User: How does a binder grip exposed strands and a neighbouring loop where charged side chains mix with greasy ones? My target is a nuclear transport factor 2 family protein from Cyanobacteriota, and I have a 92-residue minibinder.

Target: MTTAQDVLATNQAFYQAFERLDIDALSLVWSKAPKVTCIHPGRSALRGWEQIRFSWDQIFRNTKQLEVAADVIATEVIGNVAYVVLVENLVQVVPERRMEVQTMVTNIFEYEDGNWFLVHRHTSPMMQAA

Starting binder: GFTVDEAIQMLKDVYGEDAVVKPGTDKDGHPTFIVDYEDADGFDRTYKVVAYDSDDEDYDDDWENSVQLKVYNENGYYMYKYVFDLDAFRNR

The predicted pose of the binder on its target:
């Protein structure tokens, strides 16, 4: 039986890999089906694990330290598909500077062979009035 | 403090050396910048930036000897910020 807790465990593994800048751990979370997609804030959709991995590897290689907190808003499980909606609070440190950003995220997972895998991630900026 | 030329180079470090950066001043006297650049997907972007010295009373970060660059989209909505360590920037 698939549960919301199982989906959230995979979602947590994503954020652990993300914060640790661990591309191999990140790869274990993603499905390798050709249909997988990822949208970074303001960017065109990436399709297939090869393009997605390349984009994340570039982010990780250019980052000295990363802190990410995921505040889950909703989790829904519908058969073998699930989605998690959350707010990401990200602090990225690179040489000489720090970036701070907050984004709204939808992570979509599929259940396959006893595990949940990430099949789609969409990240958008959160627009804030001063 | 920092200079206008330093802030322009900080923005080029972020958005690319081909970015067009136009300095200005807001009504409260803070340095401002209009940044035009082409993103990695080929889209032209325009952002508005306000800079704060770490000694400025409007500086709202805890890094010392630093410059805060608050970035807004073309419509004036806040997006994200960068904080540059001035010693690290100058010695890179």
């Amino acid at each position: 039986m698939t549960t919301a807790q199982d989906v959230l465990a995979t979602n947590q593994a994503f954020y652990q890999a993300f914060e640790r800048l661990d591309i191999d751990a990140l790869s274990l979370v993603w499905s390798k089906a050709p249909k997988v997609t990822c949208i970074h804030p303001g960017r065109s959709a990436l399709r297939g694990w090869e393009q997605i991995r390349f984009s994340w590897d570039q982010i990780f290689r250019n980052t000295k330290q990363l802190e990410v907190a995921a505040d889950v808003i909703a989790t829904e499980v519908i058969g073998n598909v699930a989605y998690v909606v959350l707010v990401e609070n990200l602090v990225q440190v690179v040489p000489e500077r720090r970036m701070e950003v907050q984004t709204m995220v939808t992570n979509i997972f599929e259940y396959e062979d006893g595990n949940w895998f990430l099949v789609h991630r969409h990240t958008s900026p959160m627009m804030q009035a001063a | 403090g920092f200079t206008v030329d330093e802030a322009i180079q900080m923005l080029k470090d972020v958005y690319g050396e081909d970015a067009v950066v136009k300095p200005g001043t807001d009504k409260d006297g803070h340095p401002t910048f209009i940044v035009d650049y082409e993103d990695a997907d080929g889209f032209d972007r325009t952002y508005k930036v306000v800079a704060y010295d770490s000694d400025d009373e409007d500086y709202d970060d805890d890094w010392e000897n630093s410059v805060q660059l608050k970035v807004y989209n073309e419509n004036g909505y806040y997006m994200y910020k960068y904080v540059f360590d001035l010693d690290a920037f100058r010695n890179r």

Reply: Such a surface offers backbone hydrogen bonds, salt bridges and nonpolar packing, which must repay the cost of displacing water. All structures and outcomes here are computed, with no binder made or tested.

User: Binder N73 grazes target M127, and Y82 rests on target M99. I can only afford improvements, so does N73→D with Y82→L qualify?

Reply: It doesn't; predicted binding goes down. D73 has no stable contact, while L82 and now binder Y80 meet target M99. The smaller side chain or the new charge may be responsible.

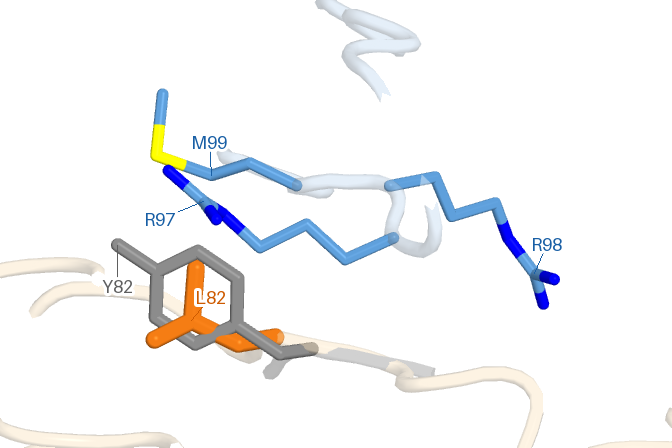
Y82→L beside target R97, R98 and M99, with the old side chain gray, the new orange and target residues blue. Only one of the repeated predictions is pictured each time, with dashes for its possible hydrogen bonds; the text goes by what most predictions agree on, which may be fewer bonds.

User: Binder R45 hydrogen-bonds to the backbone of target G42, and F89 brushes target E96. Would R45→G with F89→Y hurt the grip?

Reply: Yes, it is expected to weaken. Y89 lies against target E96 and binder D39 pairs with target R43, but the G42 bond goes, as does some packing by binder V14 and F84. Glycine may also loosen its strand.

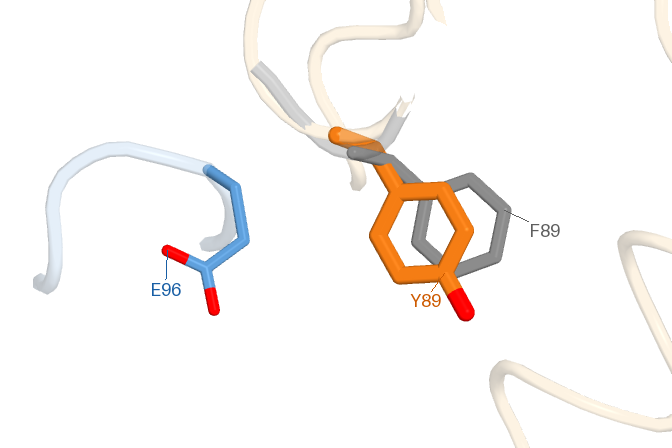
F89→Y near target E96, with the old binder overlaid on the new pose.

User: In the binder's loops, D41 forms a salt bridge with target R43 and hydrogen-bonds to target S44, while D61 pairs with target R98 near target E100. Is D41→S with D61→N an upgrade?

Reply: No, a predicted downgrade, with no reliable bound arrangement. Removing both carboxylates probably costs attraction to the two arginines.

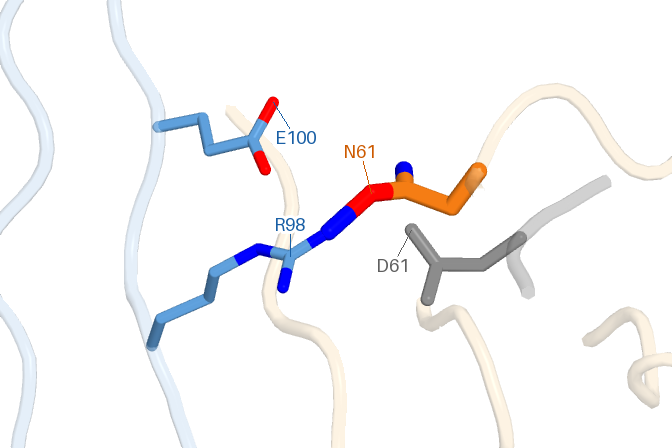
D61→N beside target R98 and E100.

User: Binder Y77 leans on target M127, and F84 on target E96 and R97. How do you rate Y77→L with F84→Q?

Reply: It hurts predicted binding badly, and the binder's placement becomes uncertain. Either ring may supply a broad packing surface that its replacement lacks.

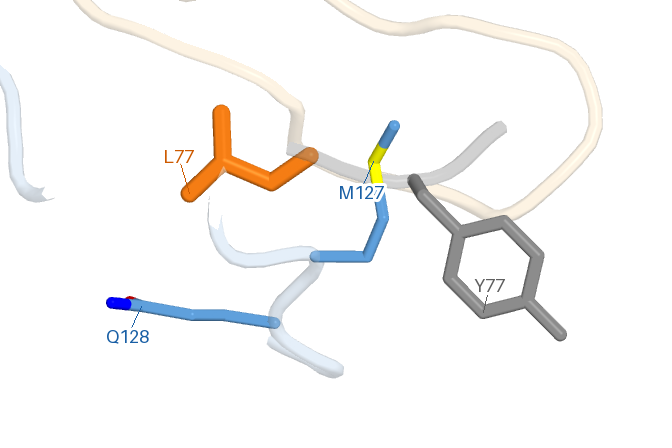
Y77→L near target M127 and Q128, with the variant overlaid on the parent's pose.

User: Binder D13 sits near the like-charged target E96, and F43 skims target S44. Does D13→N with F43→M earn a place in my budget?

Reply: No, computed binding falls. N13 hydrogen-bonds to target E96, but M43 makes no lasting contact and binder W63 leaves target R97. Those losses may outweigh the relief from repulsion.

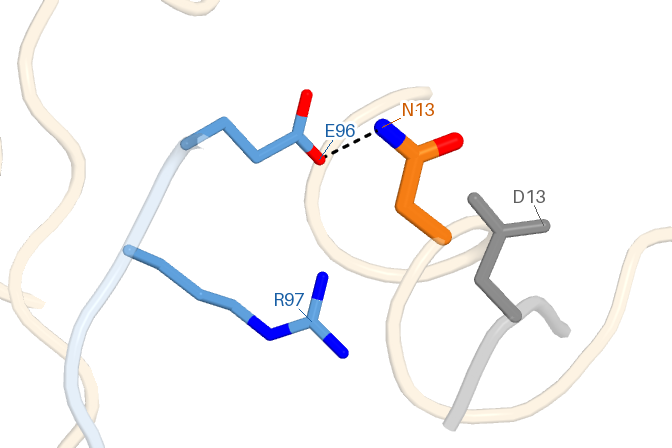
D13→N beside target E96 and R97.

User: Binder V83 packs against target R98 and pairs with its backbone, while F89 just reaches target E96. Would V83→F with F89→L loosen the hold?

Reply: No, it is predicted to improve it, and this becomes the parent for the next step. F83 keeps the backbone bond and spans target R98 and E100, plausibly covering their nonpolar stems. L89 loses contact, and binder W63 and F84 shed some packing, but target E96 gains packing from binder D85 and a salt bridge from binder R92. Neither substitution can take sole credit.

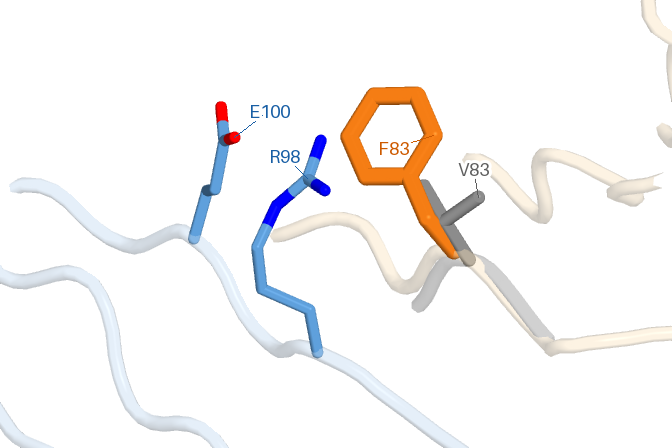
V83→F beside target R98 and E100.

User: Binder W63 rests on target R98, while Q68 has no steady partner. Is W63→E with Q68→E an upgrade?

Reply: No, a modelled downgrade. Neither glutamate engages the target, binder D41 loses its bond to the backbone of target S44, and binder D85 loses packing. The missing tryptophan or the added charge could contribute.

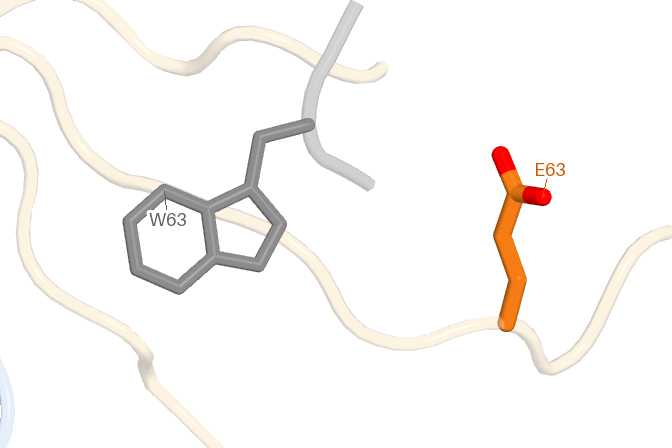
W63→E, with the old binder overlaid on the new pose and no target residue close enough to draw.

User: Binder Y78 pairs backbones with target Q128 and packs against it, while F83 covers target R98 and E100. Rate Y78→F with F83→W: helps, hurts or neutral?

Reply: It hurts greatly in the prediction, and no convincing complex emerges. Tryptophan may be too bulky here, or the tyrosine hydroxyl may matter.

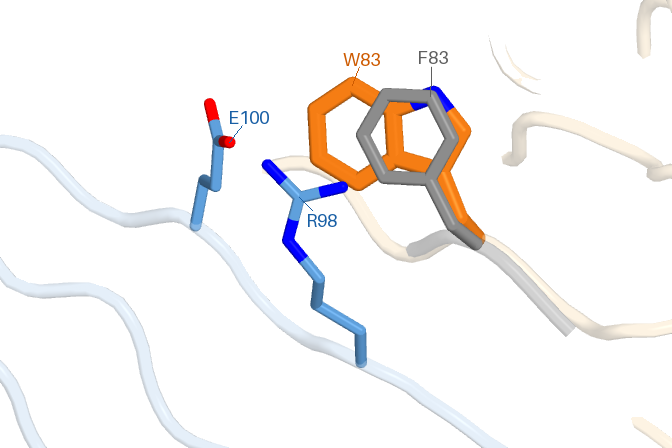
F83→W beside target R98 and E100.

User: Binder D41 holds target R43 and S44, and F83 lies across target R98 and E100. Does D41→Y with F83→Y qualify as an improvement?

Reply: It doesn't; predicted binding drops sharply. Y83 keeps the same contacts, but Y41 merely packs against target R43, giving up the salt bridge and hydrogen bonds. Binder G76 also loses its backbone bond to target A130. That points toward the lost aspartate, without isolating it.

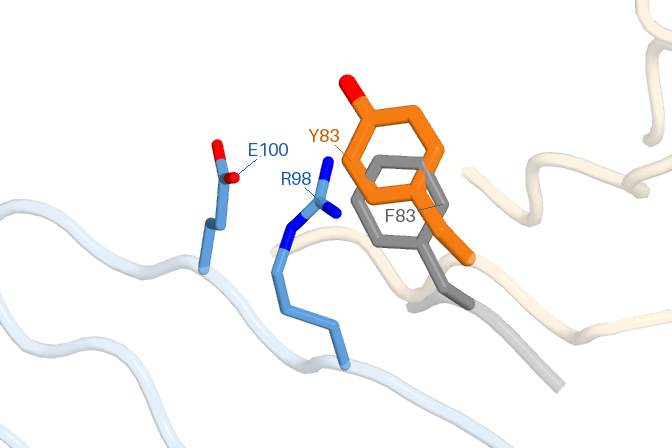
F83→Y beside target R98 and E100.

User: Binder R45 now only grazes target G42, and D61 pairs with target R98. Would R45→P with D61→I hurt the grip?

Reply: Yes, it is expected to weaken severely, with no dependable docking. Proline lacks a backbone NH and may disrupt its strand, while isoleucine cannot form a salt bridge.

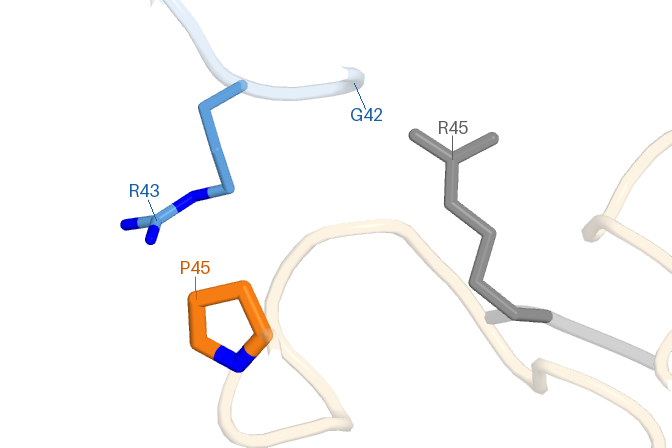
R45→P near target G42 and R43, with the variant overlaid on the parent's pose.

User: Neither Y47 nor Q68 in the binder's sheet steadily touches the target. Is Y47→V with Q68→E an upgrade?

Reply: Yes, a large predicted upgrade, and the new parent. Neither new residue engages the target, and binder W63 comes off target R98, so the contacts don't explain it. An effect on the binder's own fold is possible. Q68→E also appears in a losing pair, so its individual effect is unclear.

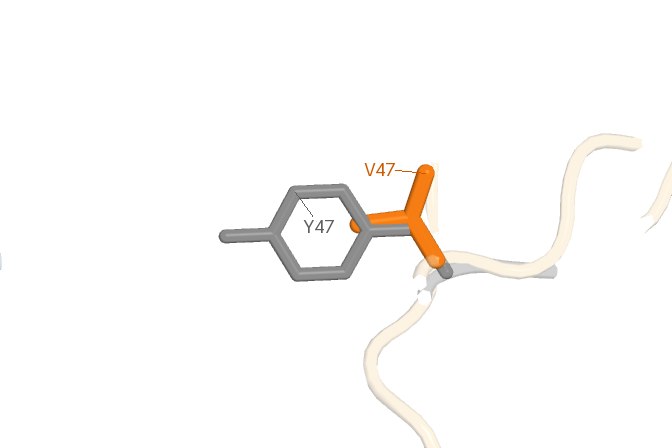
Y47→V, with no target residue close enough to draw.

User: Binder A40 brushes target R43, and Y72 sits against target A130. What is your rating for A40→M with Y72→R?

Reply: It hurts modelled binding heavily, leaving no trustworthy placement. Methionine may crowd the loop, or arginine may be a poor replacement for the ring.

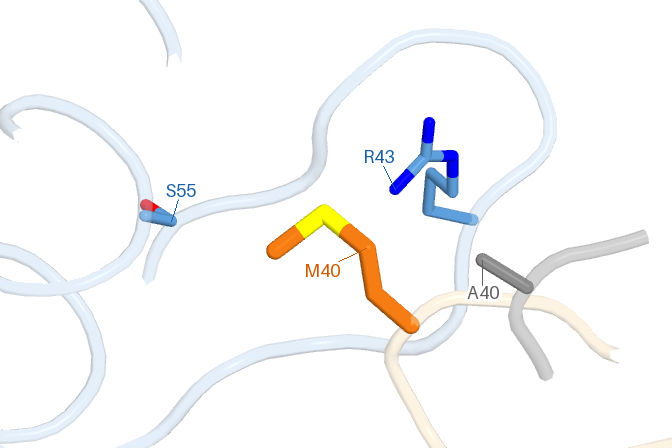
A40→M near target R43 and S55.

User: Binder A40 and R45 lightly touch target R43 and G42, respectively. Is A40→D with R45→N worth my budget?

Reply: No, predicted binding falls steeply. Yet D40 gains packing and a salt bridge with target R43, and binder W63 and M79 gain packing too. N45 has no stable contact. These contacts hardly explain the drop, though binder R45 may support the local structure.

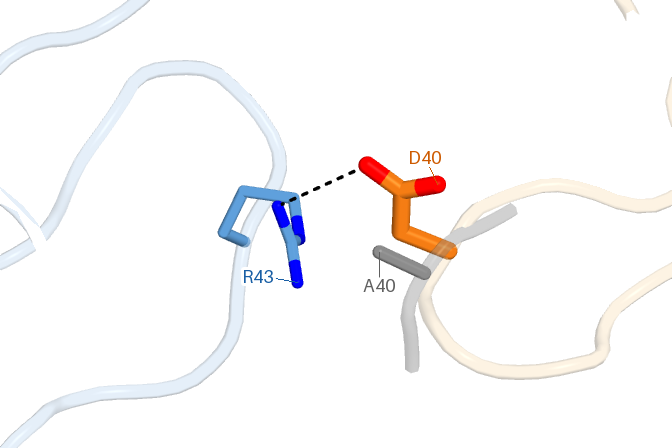
A40→D beside target R43.

User: Binder M79 skims target V101 and M126, and F83 spans target R98 and E100. Would M79→K with F83→M weaken the hold?

Reply: Yes, greatly, according to the prediction, and the bound geometry is unresolved. A charge near nonpolar residues could be costly, as could losing the flat ring.

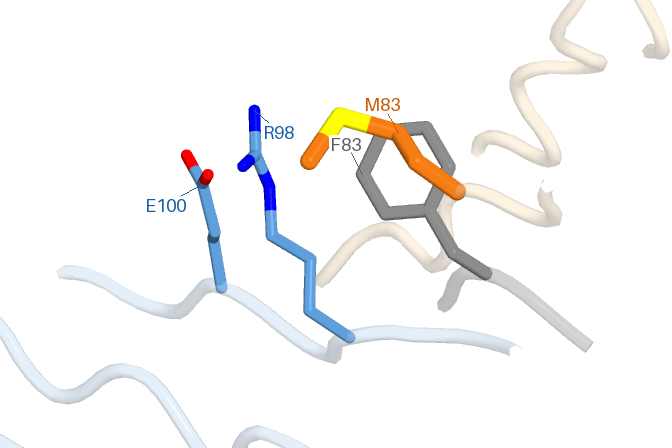
F83→M beside target R98 and E100.

User: Binder A40 just reaches target R43, while D61 bridges to target R98. Is A40→V with D61→P an upgrade?

Reply: No, a major computed downgrade. V40 packs against target R43 and P61 loses contact, although binder D62 takes over the salt bridge and binder W63 and M79 add packing. Proline may distort its loop, or valine may fit poorly.

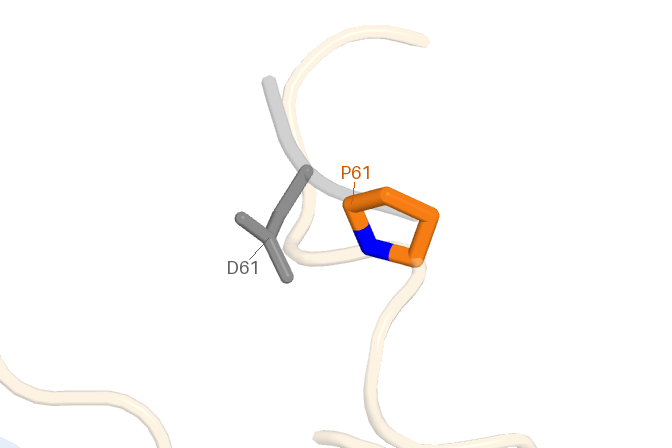
D61→P, with the old binder overlaid on the new pose and no target residue close enough to draw.

User: Binder N73 grazes target M127, as A40 does target R43. Does A40→V with N73→F help, hurt or change nothing?

Reply: It hurts predicted binding severely, and no credible complex appears. Either larger side chain may crowd its surroundings.

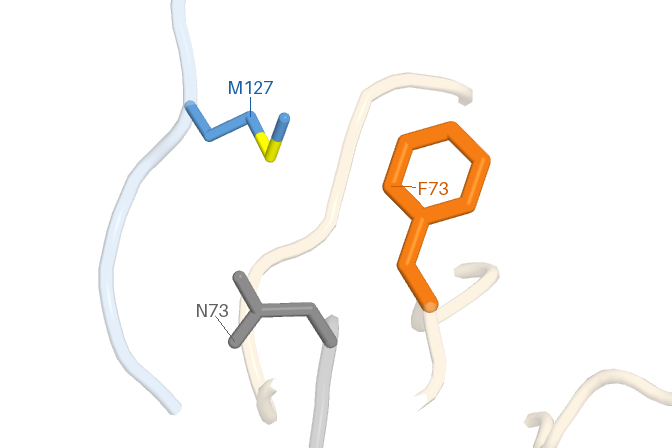
N73→F beside target M127.

User: Which design comes out best, and what does this target want?

Reply: The best carries Y47→V, Q68→E, V83→F and F89→L, and is predicted to bind far better than the start.

Final binder: GFTVDEAIQMLKDVYGEDAVVKPGTDKDGHPTFIVDYEDADGFDRTVKVVAYDSDDEDYDDDWENSVELKVYNENGYYMYKYFFDLDALRNR

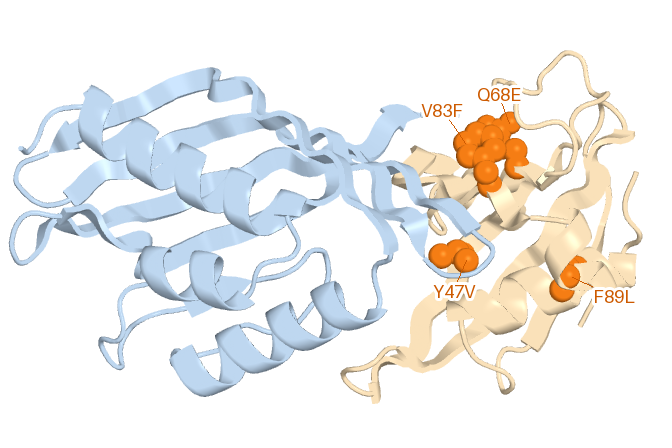
The whole final complex, with the target pale blue, the binder pale orange and side chains that differ from the start as orange spheres.

The predictions favor a binder strand that pairs with the target's backbone: binder G76, Y78, K81, F83 and D85 bond to target A130, Q128, E100, R98 and E96, respectively. Aromatic side chains supply much of the packing. Binder Y72, Y77 and Y78 cover target M127 through A130, while binder Y80, Y82 and F84 cover target V101, M99 and R97. At binder position 83, designs with phenylalanine fare best.

They also favor complementary charges around that strand: binder D41 at target R43 and S44, binder D61 at target R98, binder K81 at target E100 and binder R92 at target E96.

Because substitutions come in pairs, single-position lessons remain tentative. Still, the predictions argue against stripping the binder's packing rings or loop aspartates, enlarging A40, replacing R45, or putting proline at 45 or 61. An added contact alone does not ensure better predicted binding, and positions that don't touch the target deserve attention too.